Biochemist: The target is a PTS EIIA type-2 domain-containing protein from a Poribacteria bacterium.

Its sequence is: MNLSEALMAGGIKELSSSEKYGAINELIELADQKGLLNDKAKFKEAVVNRERQQSTGLENGVAVPHALSEGVREVFACLGISKDGVEFQTLDGKPAKLIFLIGAPPAMNTDYLSVLSKVARMFIRPEMRRKVLEAPSPEDVMRIIKEEELRMSGGVLFR

The starting nanobody, numbered sequentially along the chain, is: QVQLVESGGGLVQTGGSLRLSCAASGRTPIIRAMGWFRQAPGKEREFVSSIDWSDGSTFYANSVKGRFTISRDNAKNTVYLQMNSLKAEDTAVYYCAASFFGKVGYDSPIMYFYWGQGTQVTVSS

This is the structural model for those sequences.
Amino acid sequence: MNLSEALMAGGIKELSSSEKYGAINELIELADQKGLLNDKAKFKEAVVNRERQQSTGLENGVAVPHALSEGVREVFACLGISKDGVEFQTLDGKPAKLIFLIGAPPAMNTDYLSVLSKVARMFIRPEMRRKVLEAPSPEDVMRIIKEEELRMSGGVLFR
Amino acid sequence: QVQLVESGGGLVQTGGSLRLSCAASGRTPIIRAMGWFRQAPGKEREFVSSIDWSDGSTFYANSVKGRFTISRDNAKNTVYLQMNSLKAEDTAVYYCAASFFGKVGYDSPIMYFYWGQGTQVTVSS
């Protein structure tokens, strides 16, 4: 499953919170508004429990809060963008600016892992982080992601 | 930014033992799990064993349970694979790998983002 397909389900928004659990809650509310959750409280508990075990804040302004939960109807990703950053206890101590909430029902574990892996592989690249942060709209963010997916599947790395 | 260096491979007779080591260097605080995969000629890379960095949980492929033991050095960013009762079927290139995601997808190569160059293990009769 491609990242763009998961993002079509969940959506992209600008975050207003500056702290970790506020930002996570904003993205859970977005998923709920999209009809992706059959039990919002169960999914929130799973995400919060996972995050408490070890922060999903990576380096260079990326965070990937995630959970498998029976409270989720289908695989999804929600992207929260914060230009000022969210305190996320990241590995390098910097605020997170791109926060990907990823959820799935346990039966869709293969697609869930695929989406998680693709977020990390794509956003390790500084150019992708910059392009998405500078994008003027969610529609442009989606275009940038889709273009990179095509490049990765048809580029030198795969042929 | 994470470099993995394997050692300890070689030629050994059936029933013998080897100990593989993998040292991680660079930006090692990003590591949440480390594991071992192997690839025999003409076969796909397969999961052997992994260890979660936070709580020390260990996982094994069924083909190696009871014969192989994964461990870590608490003071170092190093994992070991103790391989006992070796069989011809264990002949492969063994790869060390590291992940940011801990236990999630511990047996799936797509969840591992840093790989060593591999070390050859050859088991002969």

Structural biologist: All structures and mutation effects here are inferred from computational predictions, not measured.

Biochemist: What happens with I to F at position 30 and I to Y at position 110 of the binder?

Structural biologist: The pair is predicted to impair binding. In the starting design, our template, I30 in CDR1 rests against target E59. I110 in CDR3 lies against target L113 and S114, while its backbone hydrogen bonds to target S117 and R121. The variant cannot be placed reliably. The aromatic rings may be too bulky, but their effects cannot be separated here.

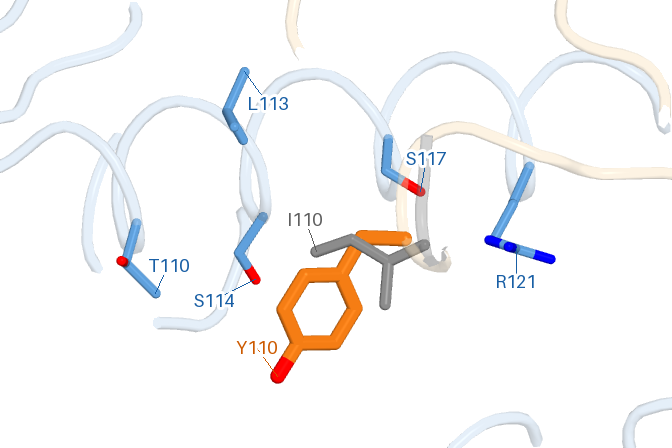
I to Y at position 110 near target L113, S114, S117 and R121, with the old side chain gray, the new one orange and target residues blue. Here and below, any dashes link polar atoms that lie close in one sampled model; the text counts only contacts that most of the models share.

Biochemist: What about V to L at position 104 with I to E at position 110?

Structural biologist: Predicted binding is about the same, so the template stays. Binder V104 only grazes the target, whereas leucine settles against target Y112 and L113. Glutamate at 110 keeps the backbone bond to target R121 but loses isoleucine's other contacts, and binder R32 loses its bond to the backbone of target S55. Gains and losses may cancel.

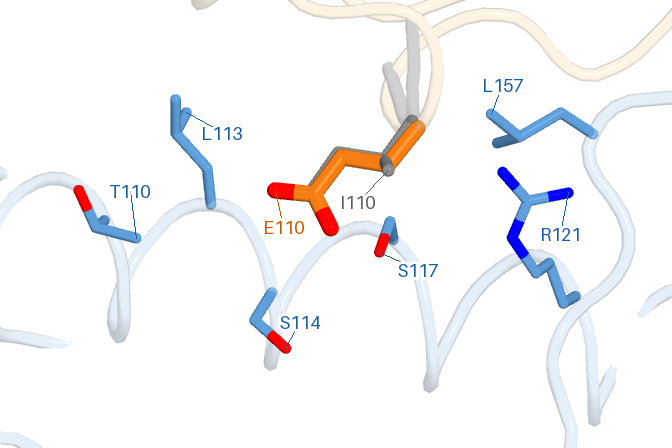
I to E at position 110, with target L113, S114, S117 and R121.

Biochemist: And G to D at position 56?

Structural biologist: The calculation is essentially indifferent, and the mutation is not kept. This CDR2 position makes no lasting contact with the target as either residue, which probably explains why an added charge matters so little.

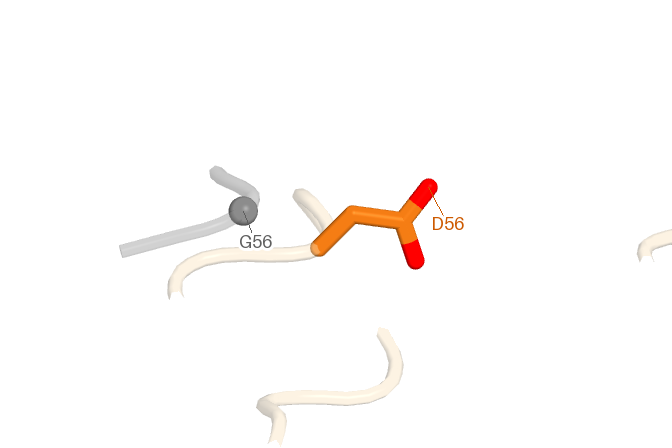
G to D at position 56, with no target residue close enough to draw.

Biochemist: How does M to N at position 111 fare?

Structural biologist: It scores far below the template. Binder M111 in CDR3 leans on L113 in a target helix, and with asparagine no dependable complex emerges. A shorter, polar amide is probably a poor substitute for a flexible, nonpolar side chain against leucine.

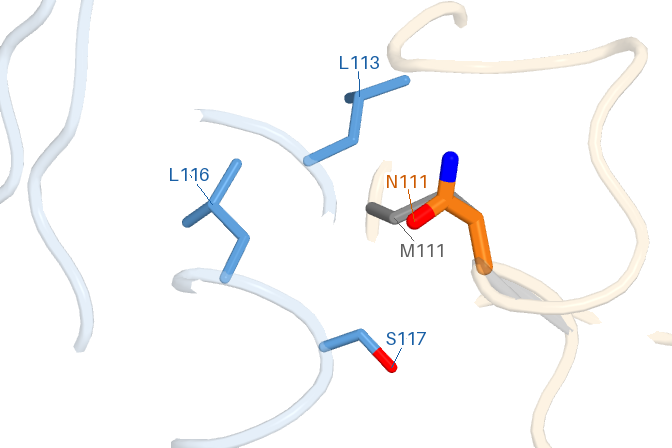
M to N at position 111, overlaid on the template's pose, with target L113, L116 and S117.

Biochemist: What does G to L at position 105 do?

Structural biologist: Predicted binding is much weaker. Binder G105 in CDR3 just brushes target L113, and the leucine variant has no trustworthy placement. There may be little room for a side chain, or the loop may need a backbone shape that only glycine adopts easily.

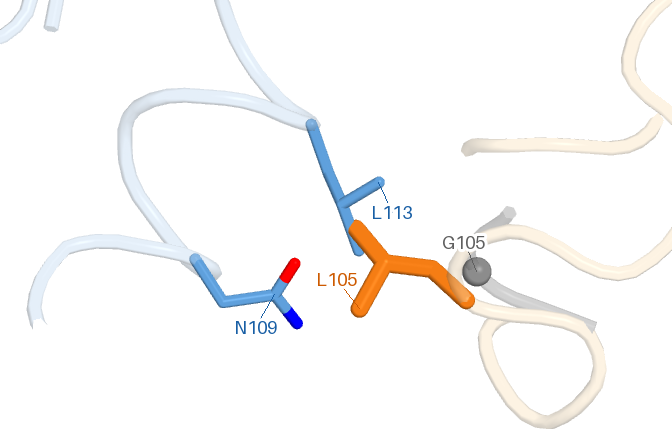
G to L at position 105, overlaid on the template's pose, with target N109 and L113.

Biochemist: And I to F at position 110, alone?

Structural biologist: The calculation strongly disfavors it. Isoleucine fits against target L113 and S114 with its backbone bonded to S117 and R121, while the phenylalanine variant finds no convincing arrangement. Both side chains are hydrophobic, so I suspect the ring's size or shape.

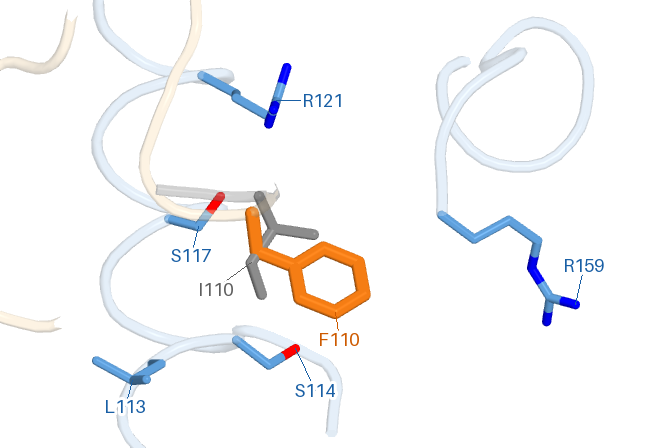
I to F at position 110, with target L113, S114, S117, R121 and R159.

Biochemist: What about R to N at position 32?

Structural biologist: This variant is less likely to bind, by the model. Binder R32 in CDR1 contacts target Q54 and L91, hydrogen bonding to Q54 and the backbone of S55. Asparagine keeps only the interactions with Q54. Arginine's length seems to let it span these target loops.

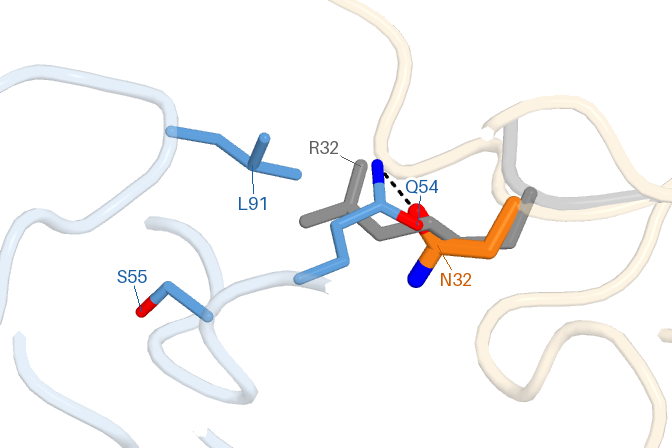
R to N at position 32, with target Q54, S55 and L91.

Biochemist: Suppose we combine R to Y at position 27 with G to N at position 105?

Structural biologist: Together they are predicted to impair binding greatly. Binder R27 in CDR1 forms a salt bridge with target E59, which neutral tyrosine cannot replace, and asparagine adds a side chain where glycine skims target L113. The variant's placement is uncertain, and either mutation or both could be responsible.

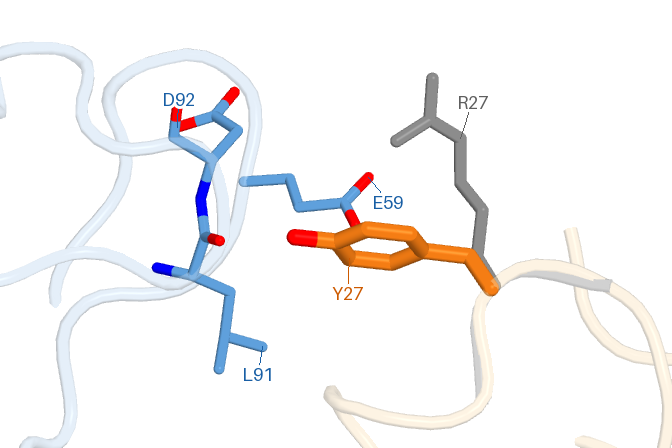
R to Y at position 27, overlaid on the template's pose, with target E59, L91 and D92.

Biochemist: How about F to D at position 101?

Structural biologist: It scores about level with the template, which remains the starting design. Binder F101 in CDR3 sits against target H66, L116 and A120. Aspartate instead hydrogen bonds to target S117 and forms a salt bridge with R121, and the nanobody docks differently. Polar contacts may compensate in that new orientation, so this does not show that aspartate suits the ring's original site.

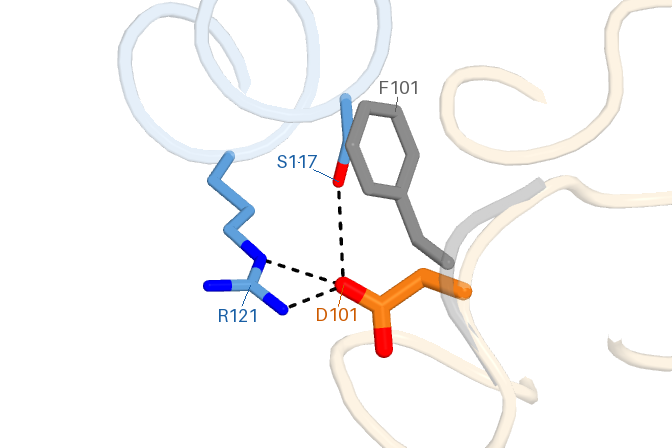
F to D at position 101, with the old binder overlaid on the new pose, beside target S117 and R121.

Biochemist: What comes of F to L at position 113 with Y to W at position 114?

Structural biologist: Predicted binding is stronger, and this variant becomes the template. Leucine at binder position 113 keeps phenylalanine's contacts with target A120 and R121, though not S117. Binder Y114 has no persistent partner, but the larger tryptophan reaches target I124.

Nearby in CDR3, F100 trades target I124 for L58 and F101 picks up target S117, while binder I30 leaves target E59. Better coverage of nonpolar surface is a plausible reason, but neither mutation can take the credit alone.

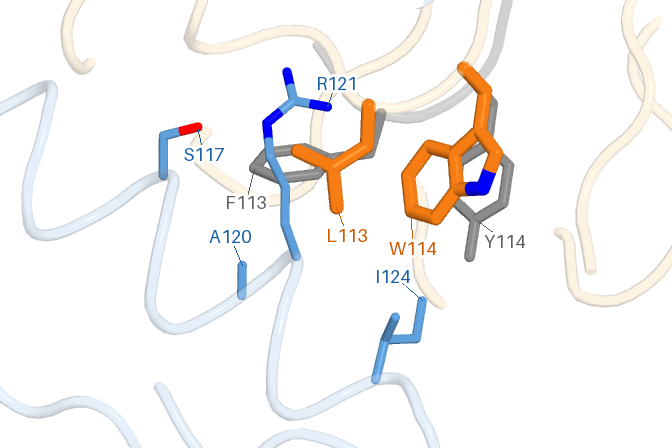
F to L at position 113 and Y to W at position 114, with target S117, A120, R121 and I124.

Biochemist: On that template, what does F to I at position 100 do?

Structural biologist: It is favored by the calculation and carried forward. Phenylalanine lies against target T56 and L58, whereas isoleucine bridges L58 and A120. Binder R32 also gains contact with target L91 and a hydrogen bond to the backbone of G57, while binder F101 lets go of target S117. A smaller side chain may let CDR1 settle closer to the target's loops.

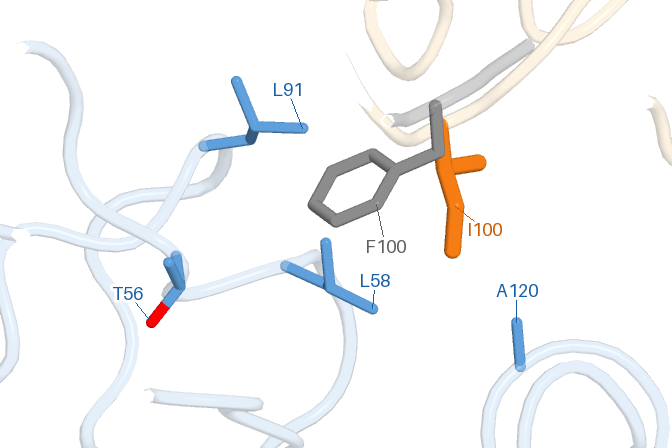
F to I at position 100, with target T56, L58, L91 and A120.

Biochemist: And I to V at position 100?

Structural biologist: That is predicted to improve binding, so valine joins the template. It keeps the contact with target L58 and gives up A120. The contacts do not explain the gain, though both mutations here fit a preference for a compact hydrophobic residue.

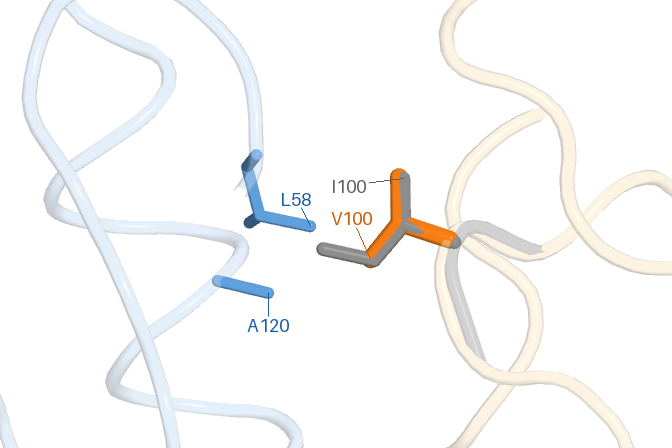
I to V at position 100, with target L58 and A120.

Biochemist: What about F to Y at position 101?

Structural biologist: The model makes this variant far less likely to bind. In the template, binder F101 nestles against target L116 and A120, but with tyrosine the docking becomes unreliable. The added hydroxyl may be hard to bury on that nonpolar patch. Aspartate is polar too, but its tolerance in the starting design comes with a different orientation.

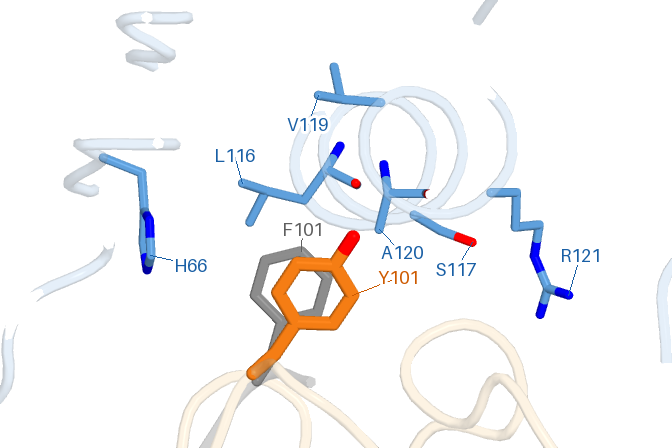
F to Y at position 101, overlaid on the template's pose, with target H66, L116, V119 and A120.

Biochemist: How does G to R at position 105 compare?

Structural biologist: It scores far below the template. Arginine makes fuller contact with target L113 than glycine does, and binder F101, K103 and V104 gain contacts with target V64, R50 and H66, respectively. Those additions do not account for the drop. Taken with the leucine result, it suggests that a side chain here strains or crowds the loop.

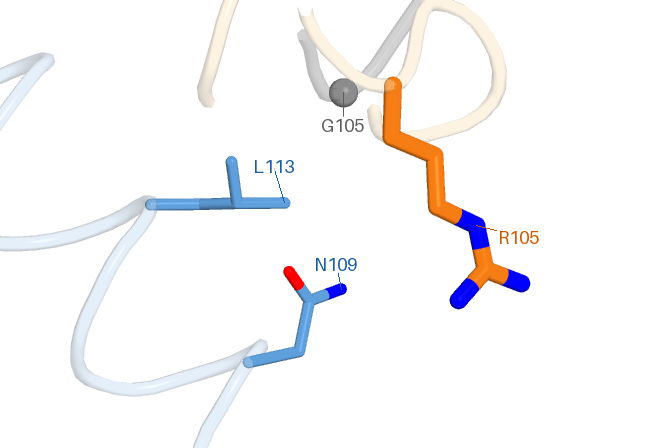
G to R at position 105, with target N109 and L113.

Biochemist: And I to F at position 110, on the current template?

Structural biologist: Predicted binding is again much weaker. Isoleucine now contacts target S114 and S117, while phenylalanine lies against L113 and S114. The backbone bonds to target S117 and R121 survive, so the contacts say little about so large a loss. Still, seeing it in both backgrounds suggests that the ring fits poorly beside this helix.

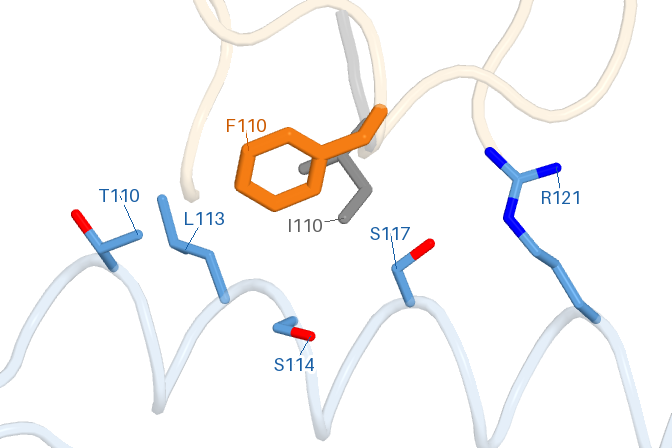
I to F at position 110, with target T110, L113, S114, S117 and R121.

Biochemist: Which design comes out best overall?

Structural biologist: The one with F to V at position 100, F to L at position 113 and Y to W at position 114. Its predicted binding is far stronger than the starting design's, and its interface is modelled with confidence.

Its sequence is: QVQLVESGGGLVQTGGSLRLSCAASGRTPIIRAMGWFRQAPGKEREFVSSIDWSDGSTFYANSVKGRFTISRDNAKNTVYLQMNSLKAEDTAVYYCAASVFGKVGYDSPIMYLWWGQGTQVTVSS

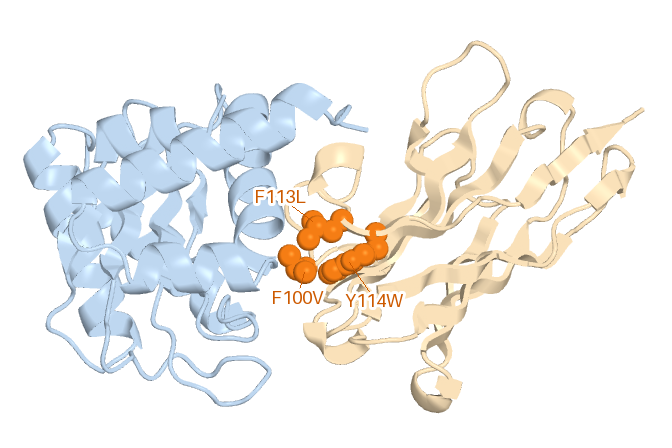
The final complex, with the target pale blue, the binder pale orange and side chains that differ from the start as orange spheres.

Biochemist: What does this target want from a binder?

Structural biologist: The predictions favor a hydrophobic CDR3 fitted to the target's helical surface. Binder F101 covers target L116 and A120, binder M111 meets target L113 and L116, and the binder's L113 and W114, favored as a pair, cover target A120, R121 and I124. Compact valine at 100 suits target L58. The backbones of binder I110 and Y112 hydrogen bond to target R121, with I110 also bonding to S117.

At the target's loops, the predictions favor a long hydrogen bond donor, binder R32, reaching the backbones of target S55 and G57. Binder R27 pairs with target E59 and binder S54 bonds to target Q54, though no variant isolates either contribution.

The calculation argues for keeping glycine at 105, and for avoiding an aromatic ring at 110, tyrosine at 101 and a short amide at 32 or 111. Fit appears to matter more than added bulk or extra contacts.